Client: How can a small protein grip a surface that mixes greasy side chains with long, positively charged ones? That is the problem at this site on a putative retron HNH endonuclease from Leptolyngbya.

Target: MRYIQKNQEPSSLTQYRKAADPKSKTVFDDYPDKEPLRQSLLKEQGYLCCYCLRRVTGSLDPLTGKPDTRIEHWSPQSIYNGEKGKADLRLSYRNLLAACHGNEDSESKDYHCDVLKGNQEIILNPTQKNCETKIYYSTSGEICSKNPQIQQELGTVTSKGILNLNSQTFRENRSAALMATIDKLKQQAPTGNWSSAILKKAIQTVSQRHNNAHLEYFPYVVFHLEKRLSRAKSRN

Starting minibinder: MSKMEKVLEKLQELINSVKNEELKELLKELKEEVKDKTDIQAFRIIQIYIVTAEFDFIDSLGEELEKALETLHSIKSFIES

The two are predicted to dock like this:
Amino acid sequence: MRYIQKNQEPSSLTQYRKAADPKSKTVFDDYPDKEPLRQSLLKEQGYLCCYCLRRVTGSLDPLTGKPDTRIEHWSPQSIYNGEKGKADLRLSYRNLLAACHGNEDSESKDYHCDVLKGNQEIILNPTQKNCETKIYYSTSGEICSKNPQIQQELGTVTSKGILNLNSQTFRENRSAALMATIDKLKQQAPTGNWSSAILKKAIQTVSQRHNNAHLEYFPYVVFHLEKRLSRAKSRN
Amino acid sequence: MSKMEKVLEKLQELINSVKNEELKELLKELKEEVKDKTDIQAFRIIQIYIVTAEFDFIDSLGEELEKALETLHSIKSFIES
């Protein structure tokens, strides 16, 4: 998971919110300009799912005709009930994110991300600047937290939790992303004597956008490069 | 003895032979994770640990790492046989 800095919302969302009936139970569903909104979120996120960091493009699936991207409400729409003092976040741009399909059509029902989360609330928030400080990665490719509630939200190797981010598939995908970086580093220094300068450049390359998109799972790769960089500095 | 019971035995032998405590702990995690897994699942999990072990230890353990990785690749081949 990665901090997502929220940019200026589409003007069509601003105008719709001013005219919308706050008593409508379908106020977001009735918003007509979902495609400009989806594109704004995708660009903002570097074309990664807000939770699992898999590639999302906004393209239509050629088999289903559905976009590969869902518009996620971090604070679920269903918790808004018109109650006095409860904030209506259904049209709040800071509450909106781009998410993957979460295997919604799979026979295995190995759902994840927005699809599995559903109407559940989570405390881990990708729009908070400090969200990355609440997580770390294990040697086995797991996403972890020292906060038990956040760990339950992420899931474990044996439990889906709320987001199911520790399935074997995700751990395999994170490992594959790290392998690609290891292969490049071995071309520069096959014995693993990677200097601090080599490691810093690798971190920069992995972190930057390539053709306006971030690399899939790049925070996992950055975490391990920084861990390796810390060992290189302590030896000197 | 079943194939997977032999895999767990081979992993325990590797764990016992490794001197570095961090690598030993990684291999203990691997053994626990492949417990009660199918052959296909165990093969894939072992590959995850090969990648991570190489990255974490390539510059520090030398021959100890190389022998551990060779053993893990051998276990993968045994699973496929």
């Amino acid at each position: 998971m990665r901090y997502i800095q929220k940019n200026q919302e589409p003007s069509s969302l601003t105008q719709y919110r001013k005219a919308a009936d706050p008593k409508s139970k379908t106020v977001f569903d009735d918003y007509p300009d979902k495609e400009p909104l989806r594109q704004s979120l995708l660009k903002e996120q570097g074309y990664l799912c807000c939770y699992c960091l898999r590639r999302v493009t906004g393209s239509l699936d050629p088999l289903t005709g559905k976009p590969d991207t869902r518009i996620e409400h971090w604070s679920p729409q269903s918790i808004y009930n018109g109650e006095k003092g409860k904030a209506d976040l259904r049209l709040s741009y800071r509450n909106l994110l781009a998410a993957c399909h979460g295997n919604e059509d799979s026979e295995s029902k190995d759902y994840h991300c927005d699809v599995l989360k559903g109407n559940q609330e989570i405390i881990l928030n990708p729009t908070q600047k400090n969200c990355e400080t609440k997580i770390y990665y294990s040697t086995s490719g797991e996403i972890c937290s020292k906060n038990p509630q956040i760990q339950q939200e992420l899931g474990t190797v044996t439990s889906k939790g709320i987001l199911n981010l520790n399935s074997q598939t995700f751990r395999e995908n994170r490992s594959a992303a790290l392998m690609a970086t290891i292969d490049k580093l071995k071309q520069q220094a096959p014995t693993g004597n990677w200097s601090s300068a080599i490691l810093k450049k690798a971190i920069q390359t992995v972190s930057q956008r390539h053709n306006n998109a971030h690399l899939e799972y790049f925070p996992y790769v950055v975490f391990h490069l920084e861990k390796r960089l810390s060992r290189a500095k302590s030896r000197n | 003895m079943s194939k997977m019971e032999k895999v767990l035995e081979k992993l325990q032998e590797l764990i016992n032979s490794v001197k570095n405590e961090e690598l030993k702990e990684l291999l203990k995690e691997l053994k626990e994770e492949v417990k009660d897994k199918t052959d296909i699942q165990a093969f894939r999990i072992i590959q995850i640990y090969i990648v991570t072990a190489e990255f974490d230890f390539i510059d520090s353990l030398g021959e100890e790492l190389e022998k551990a990785l060779e053993t893990l690749h051998s276990i993968k081949s045994f699973i496929e046989s």

Consultant: It has to cover nonpolar surface without stranding charges away from water or a partner. All structures and outcomes here are computed predictions, and none is an experimental measurement. The binder has 81 residues, so higher numbers always belong to the target. Each variant is compared with the running best, initially the starting design.

Client: What about swapping Glu54 to Leu and Asp59 to Tyr?

Consultant: The pair is predicted to impair binding, and no reliable pose emerges. Glu54, in helix 3, pairs with Lys186, while Asp59, in the following loop, pairs with Arg228, Arg231 and Arg235. Neutral replacements cannot make those salt bridges.

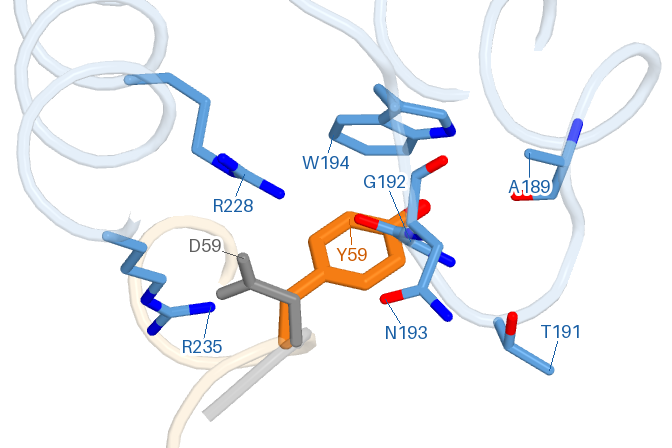
Asp59 to Tyr on the earlier pose near Arg228 and Arg235, with the old side chain gray, the new one orange and target residues blue. Each close-up shows one of several predicted models, with close polar atoms joined by dashes; the description keeps to bonds found in a majority of the models.

Client: And Glu29 to Val with Glu33 to Gly, in helix 2?

Consultant: Expect a weaker binder, with an uncertain pose. Glu29 has no lasting target contact, but Glu33 bridges to Arg171, despite the like charge of nearby Glu142. Glycine gives up that bridge and may loosen the helix.

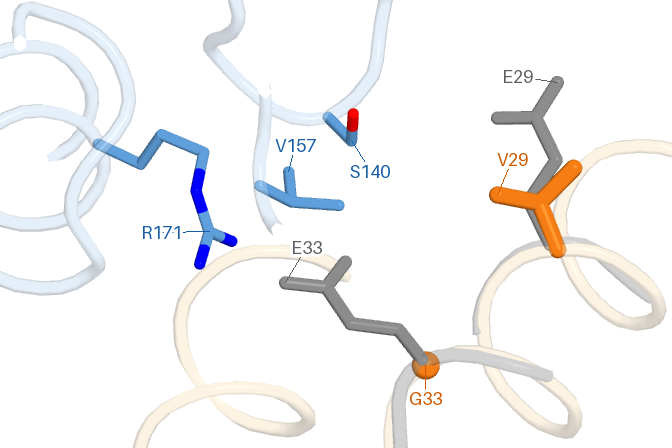
Glu29 to Val and Glu33 to Gly on the earlier pose, near Ser140, Val157 and Arg171.

Client: Ile45 to Met, Glu54 to Val and Phe55 to Glu?

Consultant: These are expected to reduce affinity, leaving the placement unresolved. Ile45 only grazes Gln168, but Phe55 nestles among Leu178, Ile182, Trp194, His224, Leu225 and Arg228. A charge in that largely greasy pocket is probably costly, and valine cannot pair with Lys186.

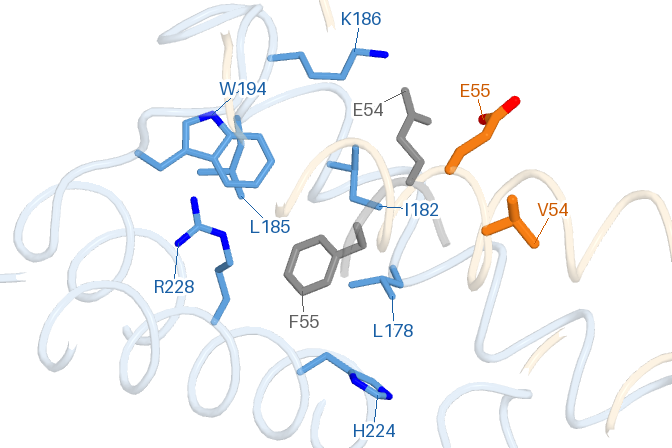
Phe55 to Glu and Glu54 to Val on the earlier pose, near Ile182, Lys186 and Trp194.

Client: Suppose Glu29 goes to Asp, Ile48 to Phe and Phe55 to Met.

Consultant: That variant is expected to be a weaker binder, without a dependable pose. Ile48 lies against Ser140, Arg171, Glu172 and Ser175, where a ring may be too bulky. Methionine keeps position 55 greasy but lacks a flat aromatic face. Either could matter.

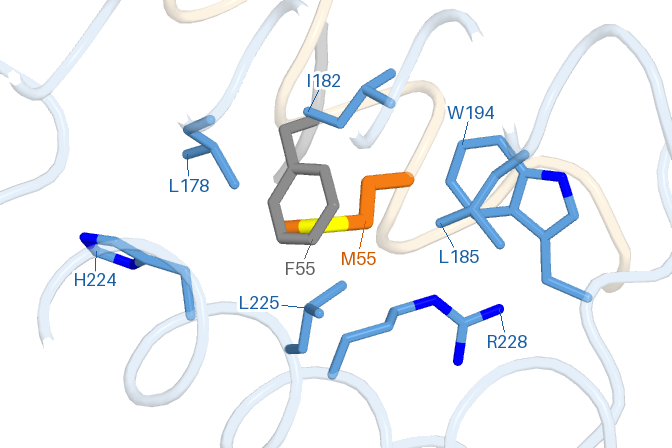
Phe55 to Met beside Leu178, Ile182, Trp194 and Leu225.

Client: How about Glu33 to Asn, Glu54 to Ser and Phe57 to Asp?

Consultant: Together they are predicted to impair binding, and the docking is uncertain. The charges facing Arg171 and Lys186 both disappear. Phe57 only brushes Arg231, and an acid there apparently does not compensate.

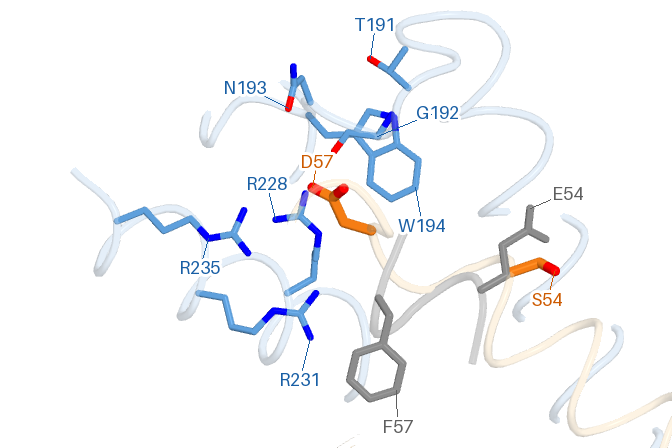
Phe57 to Asp and Glu54 to Ser on the earlier pose, with Trp194, Arg228 and Arg231.

Client: Arg44 to Phe, Glu54 to Tyr and Phe55 to Asp?

Consultant: This combination is expected to reduce affinity, with no trustworthy pose. Arg44's contact with Glu172 and Glu54's salt bridge are both at stake, but I most suspect the small, charged aspartate replacing the ring in Phe55's pocket.

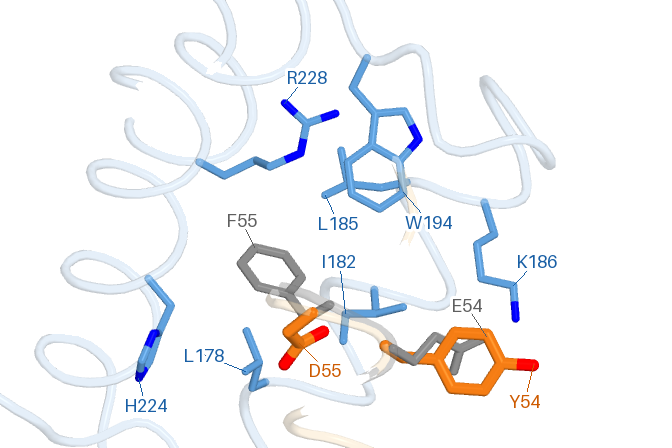
Phe55 to Asp and Glu54 to Tyr on the earlier pose, near Ile182, Lys186 and Trp194.

Client: What happens with Ile48 to Phe and Asp56 to Ser?

Consultant: The swaps are predicted to impair binding and leave the pose in doubt. Asp56 forms a salt bridge with Lys227, and its backbone hydrogen-bonds to Arg231. Serine removes the charge, while phenylalanine may crowd Ile48's spot.

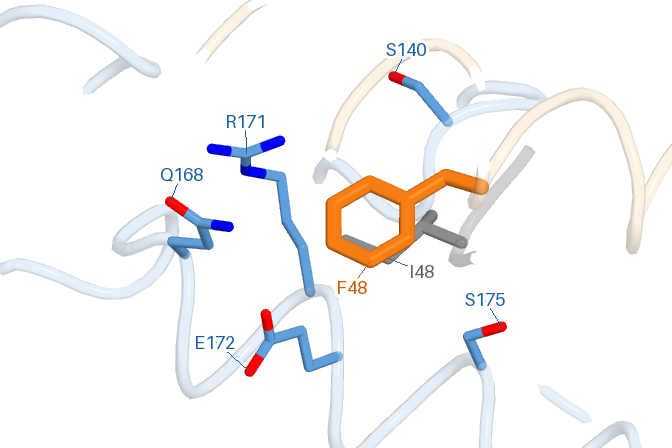
Ile48 to Phe beside Ser140, Arg171, Glu172 and Ser175.

Client: And Ile48 to Asn with Glu54 to Tyr?

Consultant: A weaker binder is expected, with no settled placement. Asparagine offers less nonpolar surface to the stems of Arg171 and Glu172, and tyrosine forgoes the Lys186 salt bridge. Their separate effects are unknown.

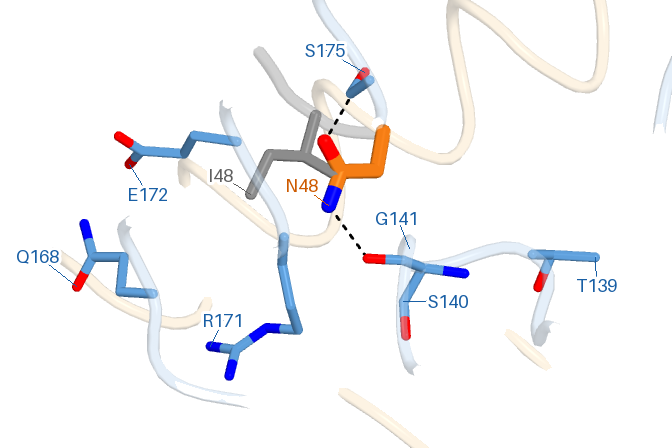
Ile48 to Asn near Ser140, Arg171, Glu172 and Ser175.

Client: Gln41 to Met, Asp56 to Asn and Ser60 to Asp?

Consultant: This set is expected to reduce affinity, and its pose is unreliable. Gln41 and Ser60 make only glancing contact with Gln168 and Arg235, respectively. Asparagine keeps Asp56's shape without its charge, so losing the Lys227 pairing is a plausible cause.

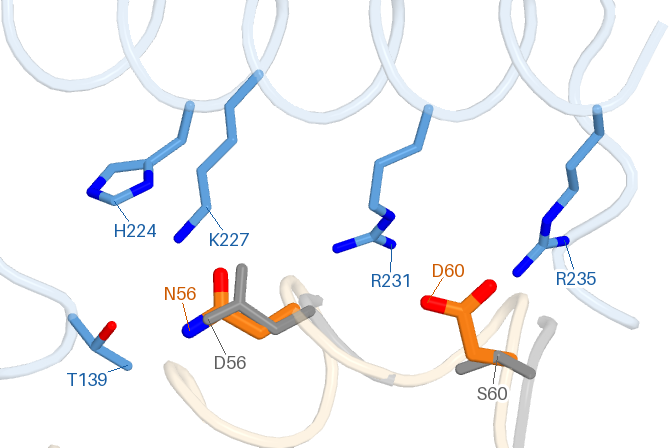
Asp56 to Asn and Ser60 to Asp on the earlier pose, near Lys227, Arg231 and Arg235.

Client: What of Ile48 to Val and Asp59 to His?

Consultant: They are predicted to impair binding, with no clear docking. Valine trims the side chain resting near Ser140 and Ser175, and histidine cannot supply Asp59's negative charge to the arginine cluster.

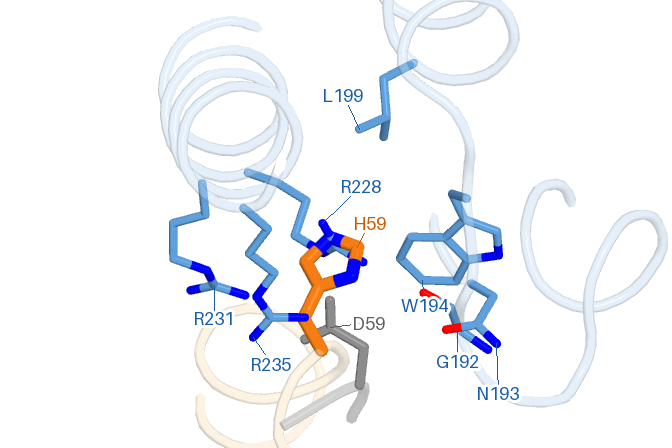
Asp59 to His on the earlier pose, near Arg228, Arg231 and Arg235.

Client: Glu33 to Gln with Thr52 to Asn?

Consultant: That is expected to be a weaker binder, of uncertain pose. Thr52 rests against Thr139 and hydrogen-bonds to its backbone, a geometry asparagine may not reproduce. Glutamine also forfeits the salt bridge to Arg171.

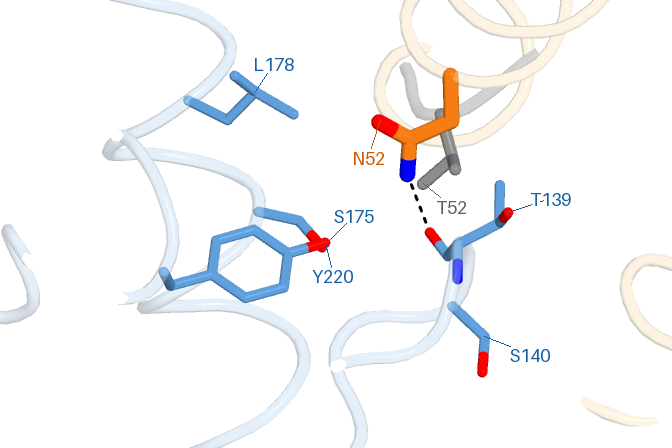
Thr52 to Asn near Thr139, Ser140 and Tyr220.

Client: And Glu33 to Asp with Ile48 to Phe?

Consultant: These swaps are expected to reduce affinity, again without a credible pose, so the starting design remains the running best. Aspartate keeps the charge facing Arg171, which makes the bulkier ring at 48 the likelier culprit.

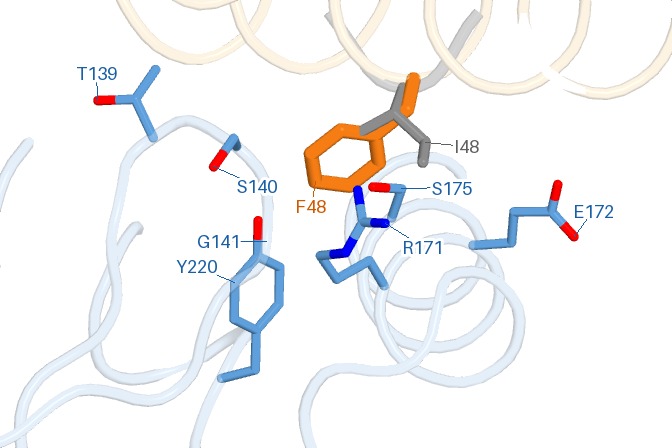
Ile48 to Phe on the earlier pose, near Ser140, Arg171 and Ser175.

Client: What about Leu26 to Ile and Ile58 to Gln?

Consultant: This variant is expected to be a far stronger binder, and it becomes the running best. Position 26, in helix 2, touches Thr139 as before. In the loop, Ile58 lay against Gly192 and Trp194, whereas Gln58 leans on Arg228 and hydrogen-bonds to it. Phe55 gains contact with Leu185, and Asp56 adds a hydrogen bond to His224 and packing against Lys227, though Asp59 stops packing against Arg228. An amide plausibly suits this polar rim, but neither swap is tested alone.

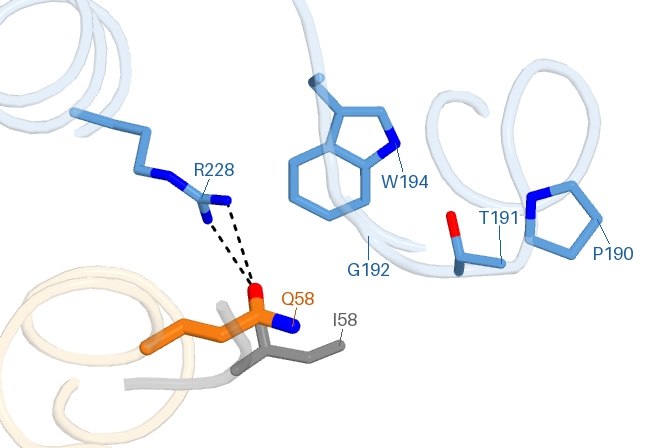
Ile58 to Gln beside Gly192, Trp194 and Arg228.

Client: From there, Ile48 to Tyr, Asp56 to Lys and Gln58 to Lys?

Consultant: These are predicted to impair binding severely, and the pose becomes unreliable. The lysines replace partners of His224, Lys227 and Arg228, probably bringing repulsion to that positive patch. Tyrosine may also overfill Ile48's space.

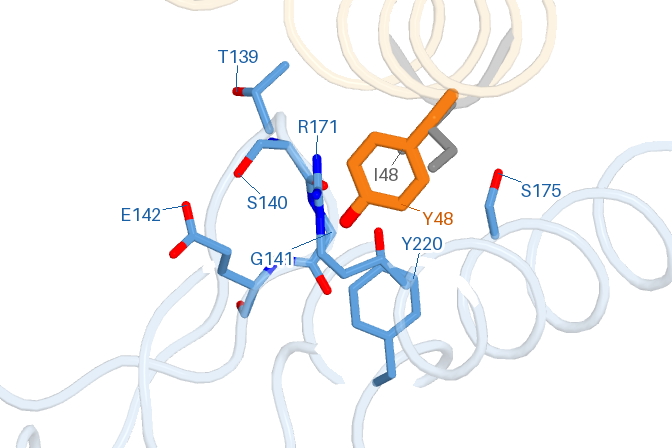
Ile48 to Tyr on the earlier pose, near Ser140, Arg171 and Ser175.

Client: Ile48 to Tyr, Val51 to Leu and Asp59 to Gln?

Consultant: Expect a much weaker binder, with no convincing pose. Val51 fits against Leu178 and Met179, so enlarging both it and Ile48 could push helix 3 away. Glutamine also gives up Asp59's salt bridges to Arg228 and Arg235.

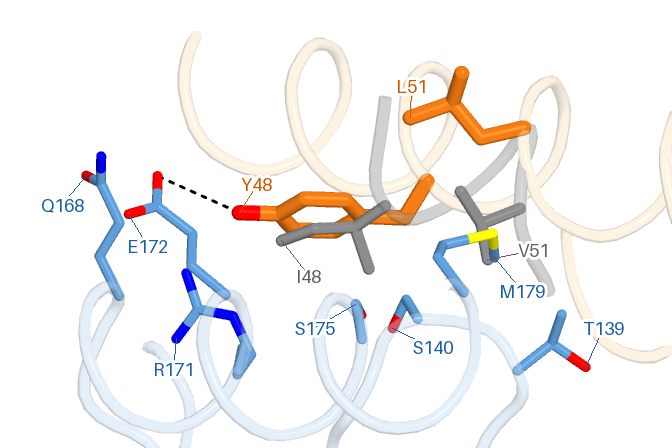
Ile48 to Tyr and Val51 to Leu near Arg171, Ser175 and Met179.

Client: How about Asp39 to Pro, Glu54 to Tyr and Ser60 to Glu?

Consultant: The combination is predicted to improve binding and takes over as the running best. By now Glu54 only skims Lys186, whereas Tyr54 lies against both Ile182 and Lys186. Glu60 turns a faint contact into a salt bridge with Arg231, and Asp59 regains its Arg231 bridge and Arg228 packing. Position 39 has no lasting target contact either way. Gln41's backbone bond to Gln168 and Asp56's packing against Lys227 are lost. Tyr54's earlier setbacks may reflect its companion swaps or the different background.

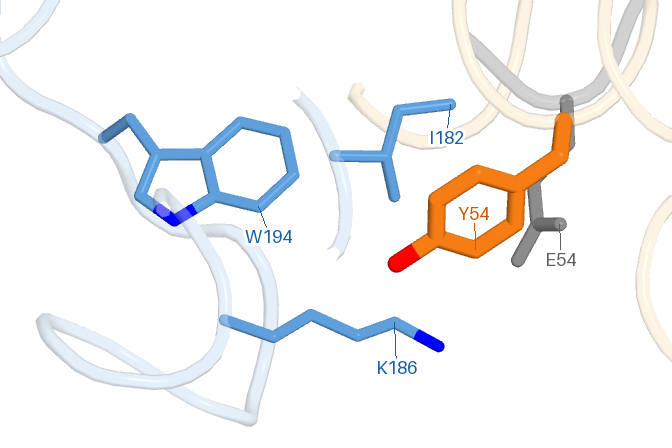
Glu54 to Tyr beside Ile182, Lys186 and Trp194.

Client: Ile45 to Tyr, Ile48 to Gln and Asp56 to Thr?

Consultant: They are expected to reduce affinity, so the running best stands. Tyr45 settles against Gln168, and Gln48 hydrogen-bonds to Gln168 and the Ser140 backbone, but loses Ile48's packing against Arg171 and Glu172. Thr56 keeps none of Asp56's contacts. The binder shifts, gaining contacts with Ala176, Met179 and Lys186 while Ile26 leaves Thr139, Glu33 leaves Arg171 and Tyr49 leaves Ser140. The new contacts apparently cannot repay those losses.

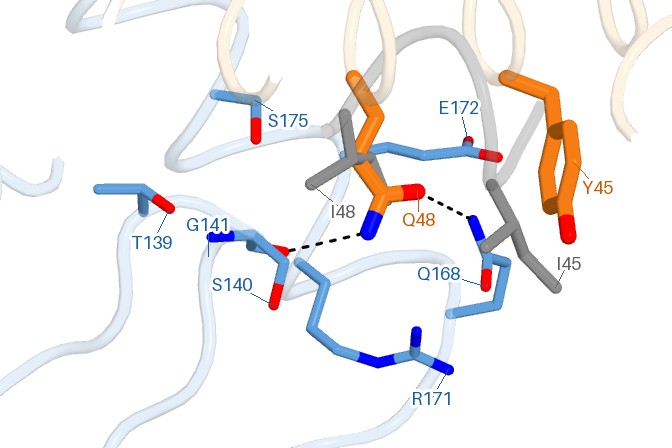
Ile48 to Gln and Ile45 to Tyr near Ser140, Gln168 and Arg171.

Client: And Glu33 to Asp with Leu69 to Glu?

Consultant: This pair is expected to enhance affinity and becomes the running best. The shorter Asp33 keeps the Arg171 salt bridge, while position 69, in helix 4, makes no persistent target contact before or after. Gln41 now rests on Gln168 and regains its backbone bond, and Tyr49 reaches Thr139. However, Asp56 loses its His224 bond and Glu60 its packing against Arg231. The swapped residues' own contacts do not explain the gain.

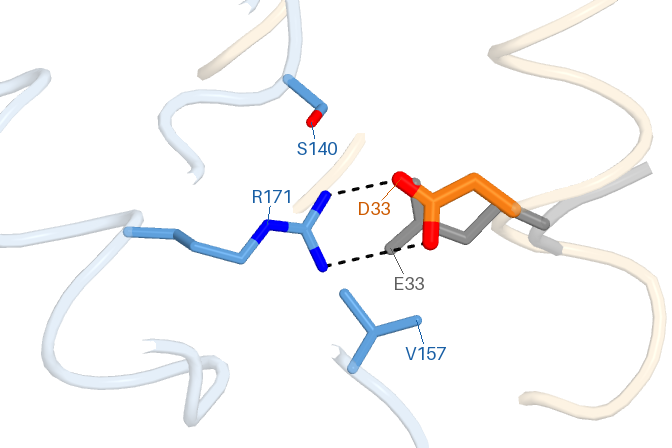
Glu33 to Asp near Ser140, Val157 and Arg171.

Client: Which design comes out best overall?

Consultant: That last variant, expected to be a far stronger binder than the start, with a confidently modelled interface. It carries Leu26 to Ile, Glu33 to Asp, Asp39 to Pro, Glu54 to Tyr, Ile58 to Gln, Ser60 to Glu and Leu69 to Glu.

Final design: MSKMEKVLEKLQELINSVKNEELKEILKELKEDVKDKTPIQAFRIIQIYIVTAYFDFQDELGEELEKAEETLHSIKSFIES

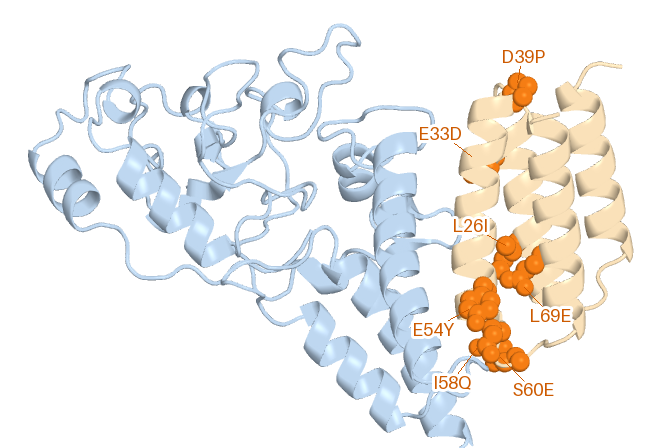
The whole final complex, with the target pale blue, the binder pale orange and side chains that differ from the start as orange spheres.

Client: So what does this target want from a binder?

Consultant: The predictions favor a snug nonpolar face on helix 3, bordered by acids and hydrogen-bonding groups. Phe55 fills the pocket around Ile182, Trp194 and Leu225, with Tyr54 alongside covering Ile182, Lys186 and Trp194. Ile48 and Val51 provide compact packing, while Thr52 bonds to the Thr139 backbone, with Ile26 and Tyr49 also touching Thr139.

At the rim, they favor acids at 56, 59 and 60 facing Lys227 and the arginine cluster, and another at 33 facing Arg171. Gln58 adds hydrogen bonds to Arg228 and, in the final model, the backbones of Thr191 and Gly192.

Because the swaps come in groups, individual roles remain inferences. Still, the predictions argue against putting a charge at 55, rings or polar side chains at 48, or lysines opposite the positive patch, and against giving up the acids at 33, 56 and 59.